# Recognition of a helical surface on a HAD family phosphatase

A surface that mixes charged and aliphatic side chains poses two problems at once: a partner must cover the hydrocarbon, yet compensate any charge that it deprives of water. A nanobody of 122 residues faced such a site, formed mostly by helices, on a HAD family phosphatase from Apibacter.

Target sequence: MENIKAFLLDMDGVVTNTESQYEAFWDRLKDKYGLKMDDFKHRVKGKRLKDIVSEFFSFLPIEKQKNVANDIRTYELEEMVYTPINGVLEFVKSLKKSKYKTALVTGSLRIRAQKAMKDIGLTDYFDILITADDVTKGKPDPECFRMGAEKLGVLPSECIVFEDAFNGIESAKLAGVEKIVGIMTNYSKEELTKVATIAIPDFDGLTIEDVLLKIK

Starting nanobody: QVQLQESGGGLVQAGGSLRLSCAASGTISSIIFMGWYRQAPGKERELVAGIFSSGNTYYADSVKGRFTISRDNAKNTVYLQMNSLKPEDTAVYYCAVYAEDSEEPFDFEAYWGQGTQVTVSS

Computed backbone of the complex, before any changes:
């Protein structure tokens, strides 16, 4: 039986709850630039910045398209105030008191990850932070999860990964992680269980023992 | 290509001062953030100080009141004035710039300097 030694958590949609703030921002952004699309906030989900600009804002002059891109990145880095996913604070704090090693593994820059941890009261609770600043390739490339496992001194097969996105789940699988908990932030249980080991809605009332029993 | 040129590191006695500078050049079209990270042997890289395009600043708790970040917009240069230096400030300091390369529009990346050693002797 594989012995679990570490927990690797994604940030957005796993530790941090940013969806309602993004939706409000998308509404303001579309109005600021005159995009007439009431469901923009839903259509924009999961898209890269360049695809957002090209798909939705190509009707603008190039200078204004640059302003759109700047507004999005400025919002993410300076203005967003992070809140925790339900139950995650208690879960991460229980991990801190446990024998298990922990990493936060995010596609975000370190400055954003550190702000998010400070905002929700988890500064220094993770043993390691792996951020966009640390890797040469983003998810779904396995680099970030391999690096997390390596820096914790464990094998990917000894890790449990928590992820809410398909590209992050693929990244973890390619890294050699066998135990993946899907968080139902953006996708249904049915969708996530096609690719993750299990899917849960959030961390409400969740214990480490619960995870270990469910992931078997 | 975005290029960063760092200077100002060195050896200084405790209580002393150093001023780091970092000039960003090349095909830069938008800079959202410029800042300084540091990494001591065996430790993780940490954000020390930063300045956003808005003019807002960030300082790690360990350096507040001792370090001051500033930028020269005309030269795309960020400065870190480090006063009242302590042995604990000994590290390699890295300039970081989060910016769009005009040759890859709408694709923001973090760009890193080569690092400059700061050594504070007791």
């Amino acid at each position: 039986m594989e012995n679990i030694k570490a927990f690797l958590l994604d940030m957005d949609g796993v530790v941090t709850n940013t969806e309602s703030q993004y939706e409000a921002f998308w509404d303001r952004l579309k109005d600021k630039y005159g995009l007439k699309m009431d469901d923009f906030k839903h259509r924009v989900k999961g898209k890269r910045l360049k695809d957002i600009v090209s798909e939705f804002f190509s009707f603008l002059p190039i200078e204004k398209q640059k302003n759109v891109a700047n507004d999005i990145r400025t919002y993410e880095l300076e203005e967003m105030v992070y809140t925790p996913i339900n139950g995650v604070l208690e879960f991460v704090k229980s991990l801190k008191k446990s024998k298990y090693k922990t990493a936060l593994v995010t596609g975000s820059l370190r400055i954003r990850a550190q702000k998010a941890m400070k905002d929700i009261g988890l500064t220094d609770y993770f043993d390691i932070l792996i951020t966009a600043d640390d890797v040469t390739k983003g998810k779904p490339d396995p680099e970030c999860f391999r690096m997390g496992a390596e820096k914790l001194g464990v094998l990917p097969s000894e890790c449990i990964v928590f992820e809410d996105a398909f590209n992050g789940i693929e990244s973890a699988k390619l890294a050699g992680v066998e135990k993946i908990v899907g968080i139902m932030t953006n996708y249904s249980k049915e969708e996530l269980t096609k690719v993750a080991t299990i899917a849960i809605p959030d961390f409400d009332g969740l214990t480490i023992e619960d995870v270990l029993l469910k992931i078997k | 290509q975005v290029q960063l040129q760092e200077s100002g590191g060195g050896l200084v006695q405790a209580g002393g001062s150093l001023r780091l500078s970092c000039a960003a050049s090349g095909t830069i079209s938008s800079i959202i953030f410029m800042g300084w990270y540091r990494q001591a042997p065996g430790k993780e890289r940490e954000l020390v100080a930063g300045i956003f395009s808005s003019g807002n600043t960030y300082y790690a708790d360990s350096v507040k009141g001792r370090f001051t970040i500033s930028r020269d917009n005309a030269k795309n240069t960020v400065y870190l004035q480090m006063n009242s230096l302590k042995p604990e400030d000994t590290a390699v300091y890295y300039c970081a710039v989060y910016a769009e390369d005009s040759e890859e529009p709408f694709d923001f990346e973090a760009y890193w300097g080569q690092g400059t050693q700061v050594t504070v002797s007791s």

Structures and outcomes alike were computed rather than measured, with each change judged from the predicted interface. Every step modified the incumbent, the best design up to that point.

## Contacts across the CDR loops

The first step combined S30N in CDR1 with A99Q in CDR3. Binder Ser30 grazed target Asn70, while Ala99 had no steady contact. Basically, the pair pushed predicted binding far downward. No reliable complex emerged, and such sparse original contacts did not explain the loss.

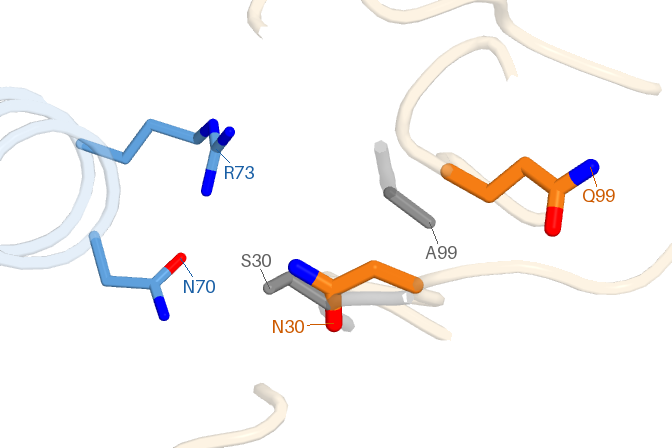
S30N and A99Q near target Asn70 and Arg73, with old side chains in gray, new ones in orange and target residues in blue. Only one of the repeated predictions is pictured each time, with dashes for its possible hydrogen bonds; a bond that most other predictions lack is treated as absent in the text.

Next came S54N and F106I. In CDR2, Ser54 hydrogen-bonded to target Glu78, and in CDR3, Phe106 lay among target Lys50, Val53, Ile62, Gln65, Lys66 and Ala69. As a result of these changes, much predicted affinity was lost. The binder could not be placed with confidence. Isoleucine may have filled the ring's space poorly, but either change could have been responsible.

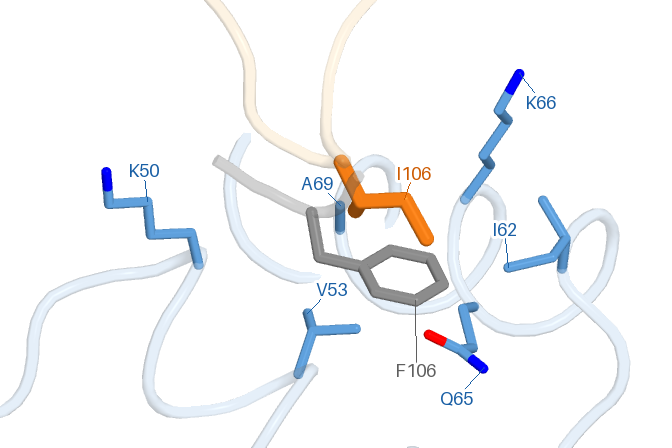
F106I among target Lys50, Val53, Ile62, Gln65, Lys66 and Ala69.

S30P put proline where the binder's serine brushed target Asn70. The thing to know about this change was that it weakened the modelled interaction. Proline kept that light contact, but binder Ile32 left target Leu77, even as binder Glu104 gained a salt bridge to target Lys50. Proline's constrained backbone may have shifted CDR1.

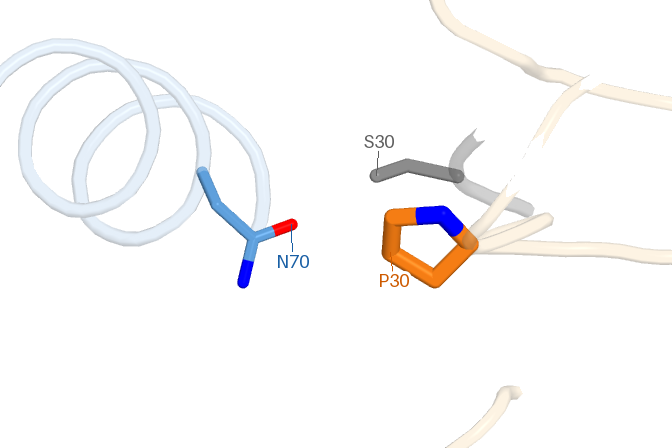
S30P beside target Asn70, with the old binder superimposed on the new pose.

Y98F removed the hydroxyl from a CDR3 tyrosine that hydrogen-bonded to target Arg73 and rested against Arg73, Leu77 and Leu109. What it produced was far weaker predicted binding. No dependable pose remained, suggesting that a bare phenyl ring lacked the polarity or reach that this position needed.

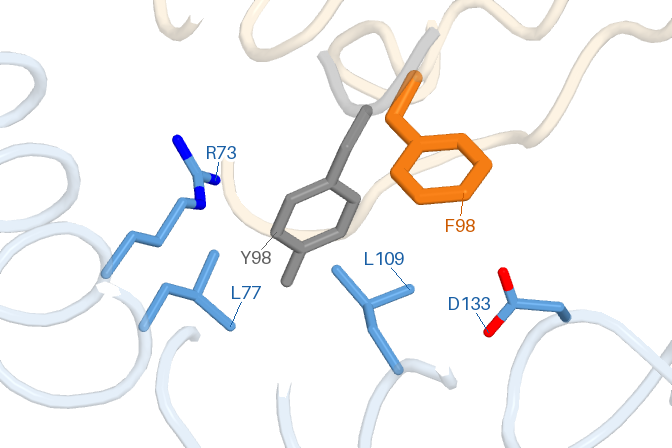
Y98F with target Arg73, Leu77, Leu109 and Asp133.

## CDR2 and the aromatic side chains

Y58D, made on the still unchanged starting design, replaced a CDR2 tyrosine that had no consistent target contact. Basically, it pushed predicted binding upward, and Asp58 was carried forward. The aspartate had no steady partner either, so direct contacts did not explain the gain.

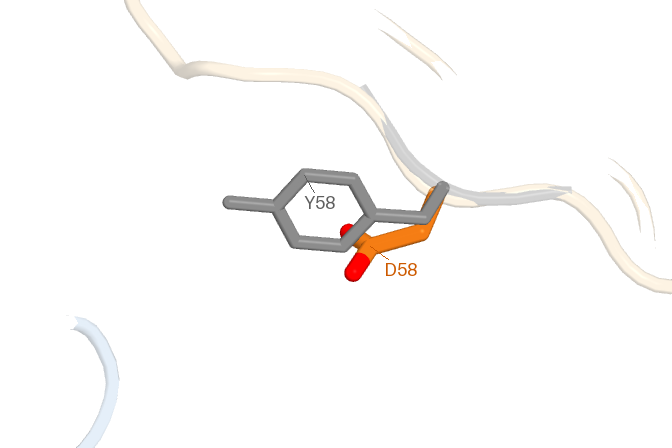
Y58D, with the old binder superimposed on the new pose and no target residue near enough to draw.

S54L exchanged the binder serine that hydrogen-bonded to target Glu78 for leucine. As a result, computed affinity declined. Leucine lay against target Thr74 and Glu78 and bonded to the latter through its backbone. Binder Ser53 gained hydrogen bonds to that glutamate, while binder Asn56 lost its own. The carboxylate was probably better served by the original arrangement of small polar donors.

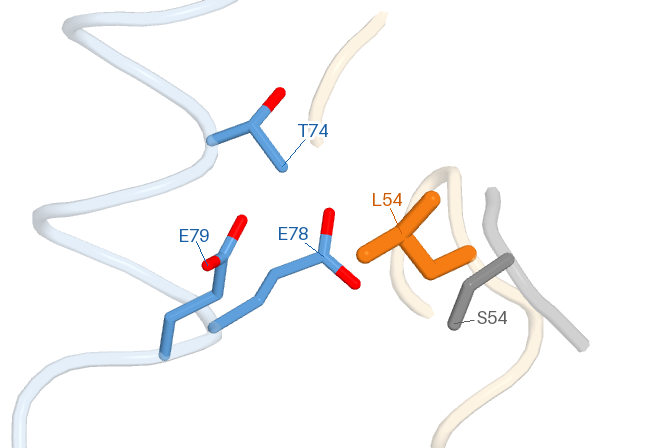
S54L with target Thr74, Glu78 and Glu79.

Y98F was then tried on the Asp58 incumbent, whose Tyr98 bonded to target Arg73 and touched Leu77 and Leu109. The thing to know was that it again greatly weakened the predicted interaction. With no credible pose in either background, the missing hydroxyl seemed a real liability for this ring.

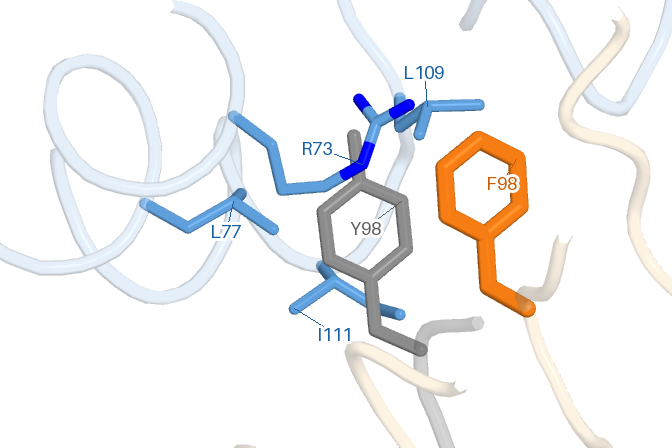
Y98F with target Arg73, Leu77, Leu109 and Ile111.

Y98K and F106W altered two binder rings together: the tyrosine at target Arg73, Leu77 and Leu109, and the phenylalanine in the target pocket around Val53 and Ile62. What they produced was much weaker modelled binding. The complex had no well-defined arrangement. Lysine may have been repelled by the arginine, or tryptophan may have crowded the pocket, but the effects were not separable.

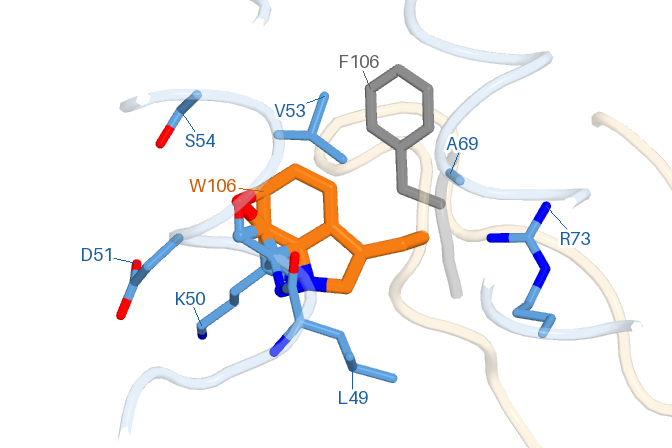
F106W among target Leu49, Lys50, Asp51, Val53, Ser54, Ala69 and Arg73.

S54V and F106L replaced the binder's hydroxyl donor to target Glu78 and its ring in that same pocket. Basically, they drove predicted binding steeply downward. No trustworthy pose was found. Valine cannot donate a side-chain hydrogen bond and leucine has no flat aromatic face, and either deficit might have mattered.

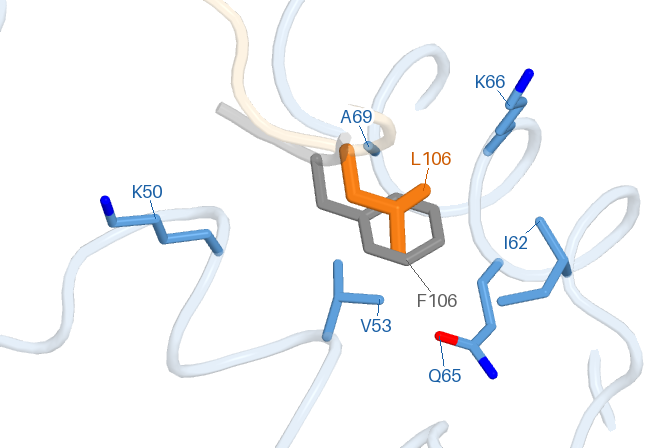
F106L among target Lys50, Val53, Ile62, Gln65, Lys66 and Ala69.

S30T came with F52D. In this incumbent, Ser30 hydrogen-bonded to target Asn70, and Phe52 of CDR2 covered target Leu77 and Glu78. As a result of the pair, expected affinity fell sharply. The binder's placement became uncertain. Trading a hydrophobic ring for a carboxylate beside a glutamate was a plausible cause, although the threonine could not be ruled out.

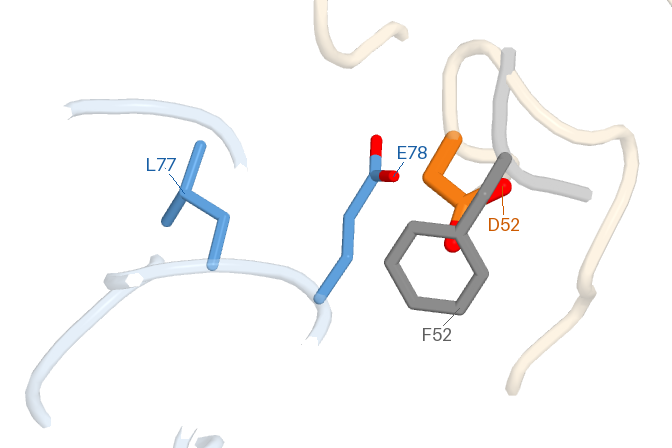
F52D beside target Leu77 and Glu78.

## Packing around the target's aliphatic residues

The following step joined I32L in CDR1 to A110L in CDR3. Binder Ile32 only skimmed target Asn70, Arg73, Thr74 and Leu77, and binder Ala110 scarcely reached target Leu109, Ile111 and Asp133. The thing to know about the pair was that it strengthened the predicted interaction, and both leucines entered the incumbent.

Leu32 settled against target Arg73 and Leu77, Leu110 against target Leu109 and Asp133, and binder Phe52 reached target Ile111. The binder's framework gave up a salt bridge from Glu44 to target Arg110 and a backbone hydrogen bond between Arg45 and target Gln114. Closer packing apparently outweighed these polar losses, though neither leucine could be credited alone.

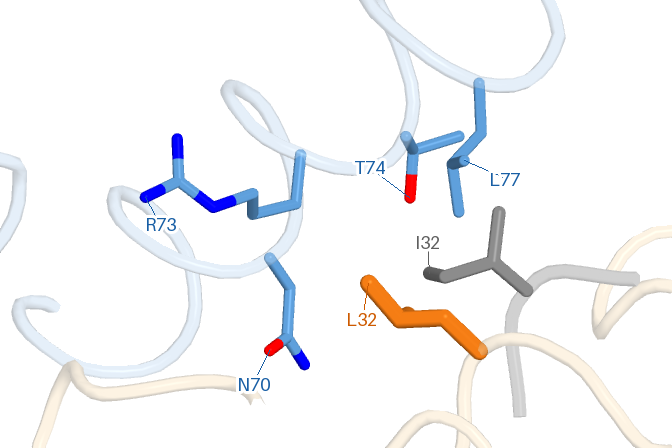
I32L with target Asn70, Arg73, Thr74 and Leu77.

S54Y placed tyrosine where the binder's serine bonded to target Glu78. What it produced was weaker computed binding. The ring leaned on target Thr74 and Glu78 without retaining that hydrogen bond, although binder Ser53 formed one to the glutamate. As with leucine, bulk seemed a poor substitute for a short, well-placed donor.

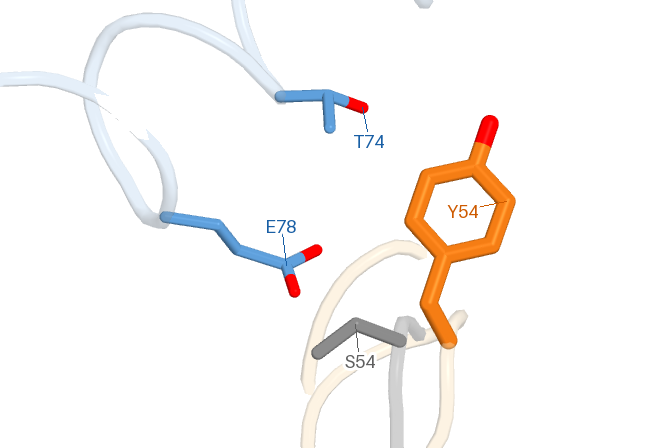
S54Y beside target Thr74 and Glu78.

F33L changed a CDR1 phenylalanine that rested on target Ile111. Basically, it moved predicted binding upward, and it was kept. Leucine preserved the contact, while binder Asp58 also reached Ile111 and framework Tyr37 met target Asp133 with both packing and a hydrogen bond. The smaller side chain may have let its neighbours approach more closely.

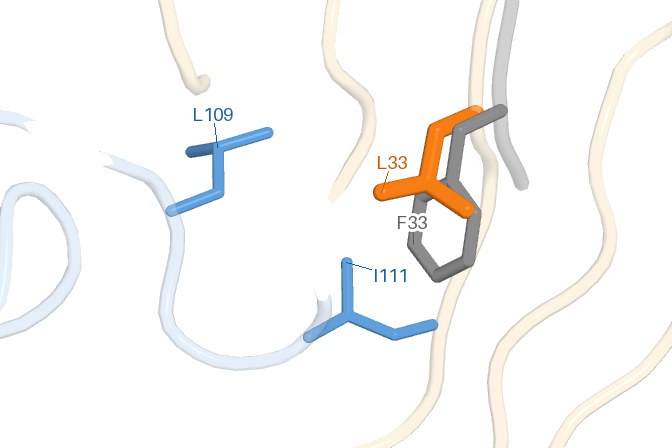
F33L beside target Leu109 and Ile111.

## Along CDR3

E103D shortened an acidic binder side chain that had no lasting target contact. As a result, predicted affinity was neither appreciably gained nor lost, and the incumbent stayed. Aspartate likewise found no partner, as might be expected when the same charge remains outside the interface.

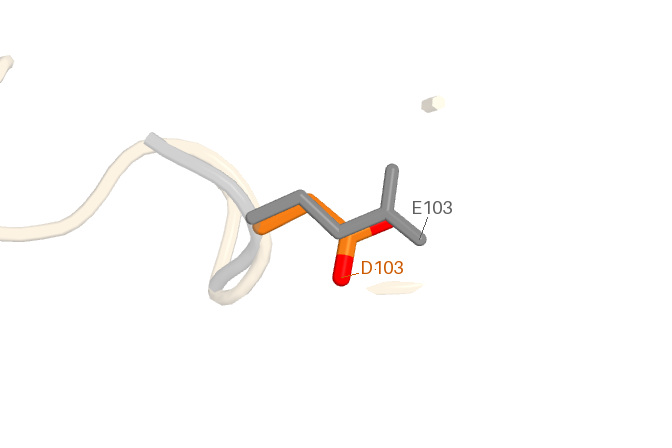
E103D, with no target residue close enough to show.

L110F enlarged the binder leucine lying against target Leu109 and Asp133. The thing to know about it was that it severely weakened the modelled interaction. Phenylalanine touched the same residues, so the contacts alone gave no explanation. Its broad, rigid ring may have fitted the space less well.

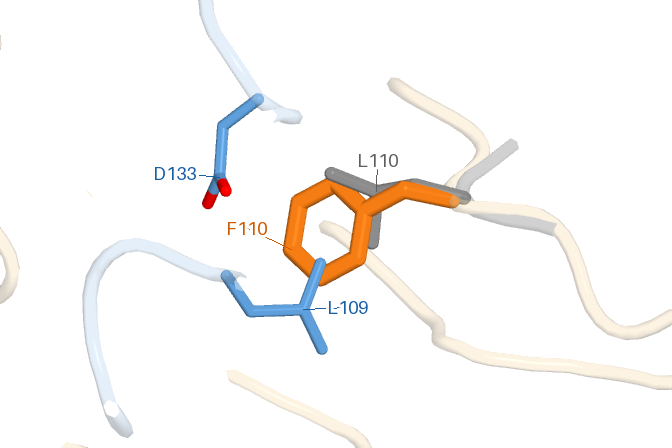
L110F beside target Leu109 and Asp133.

L110P put proline in place of that leucine, again at target Leu109 and Asp133. What it produced was weaker predicted binding. Proline retained only the Leu109 contact, binder Tyr37 no longer packed against target Asp133, and binder Glu44 lost a salt bridge to target Lys151. Shorter reach or a stiffer backbone probably loosened this flank.

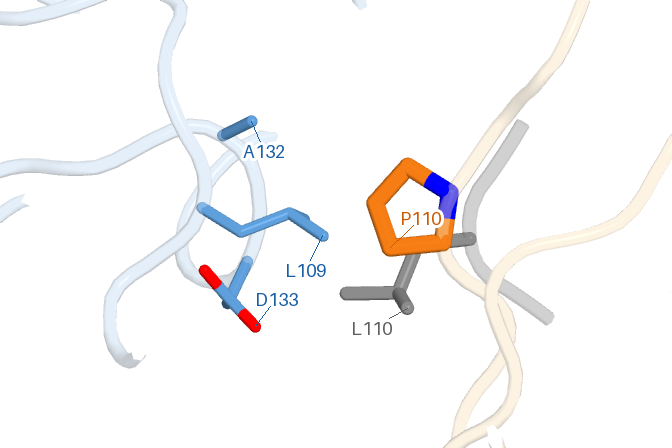
L110P with target Leu109, Ala132 and Asp133.

Y98W was paired with D107E. Binder Tyr98 bonded to target Arg73 and lay against Arg73, Leu77 and Leu109, while binder Asp107 just reached target Lys50. Basically, the pair left predicted binding about where it was, and neither change was kept. Tryptophan preserved the packing without the hydrogen bond, and Glu107 contacted Lys50 and formed a salt bridge with it. Binder Leu32 lost its contact with target Leu77, as did binder Phe106 with target Ala69. The larger ring or the salt bridge may have offset these losses, so the tyrosine's hydrogen bond appeared dispensable in this setting.

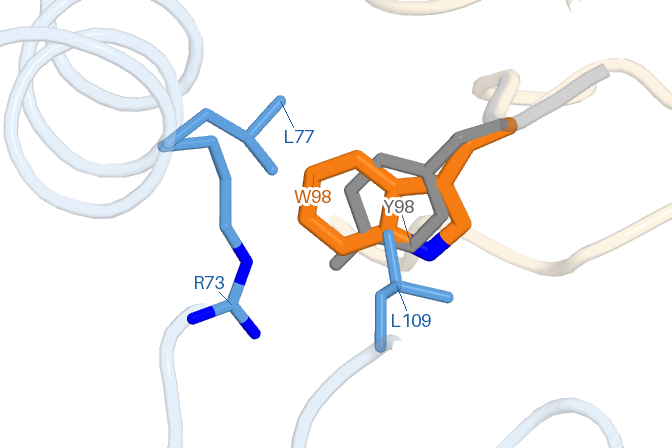
Y98W with target Arg73, Leu77 and Leu109.

## The whole interface

The best design carried I32L, F33L, Y58D and A110L, and was predicted to bind far better than the starting nanobody, through a confidently modelled interface.

Final nanobody: QVQLQESGGGLVQAGGSLRLSCAASGTISSILLMGWYRQAPGKERELVAGIFSSGNTDYADSVKGRFTISRDNAKNTVYLQMNSLKPEDTAVYYCAVYAEDSEEPFDFELYWGQGTQVTVSS

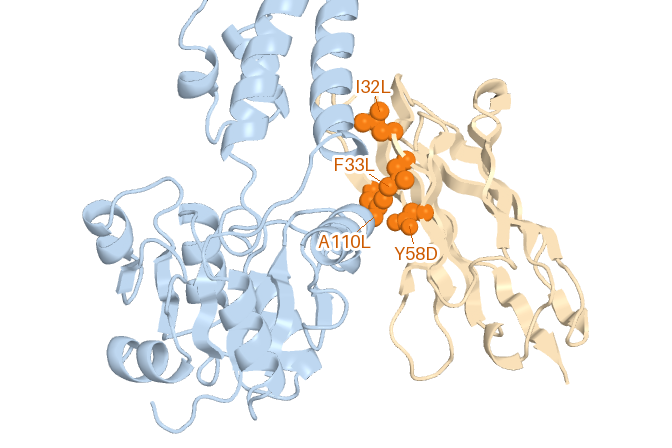
The final complex, with the target in pale blue, the binder in pale orange and side chains that differ from the start as orange spheres.

The predictions favored an aromatic core on the binder: Phe106 in the pocket around target Val53 and Ile62, Tyr98 at target Arg73, and Phe52 across target Leu77, Glu78 and Ile111. Of these, only Tyr98 was varied alone, and binder Phe108, against target Leu49, Ala69 and Arg73, was never varied. Target Glu78 was best met by small hydrogen-bond donors, the binder's Ser54 and Asn56. Leucines suited binder positions 32, 33 and 110, and aspartate suited position 58, while framework Tyr37 and Glu44 supplied polar partners for target Asp133 and Lys151.

On the binder, the predictions disfavored phenylalanine at 98 or 110, proline at 30 or 110, bulky residues at 54, and every pair of changes that replaced Phe52 or Phe106. Overall, they favored keeping the central rings and short polar donors, and fitting medium-sized aliphatic side chains around them.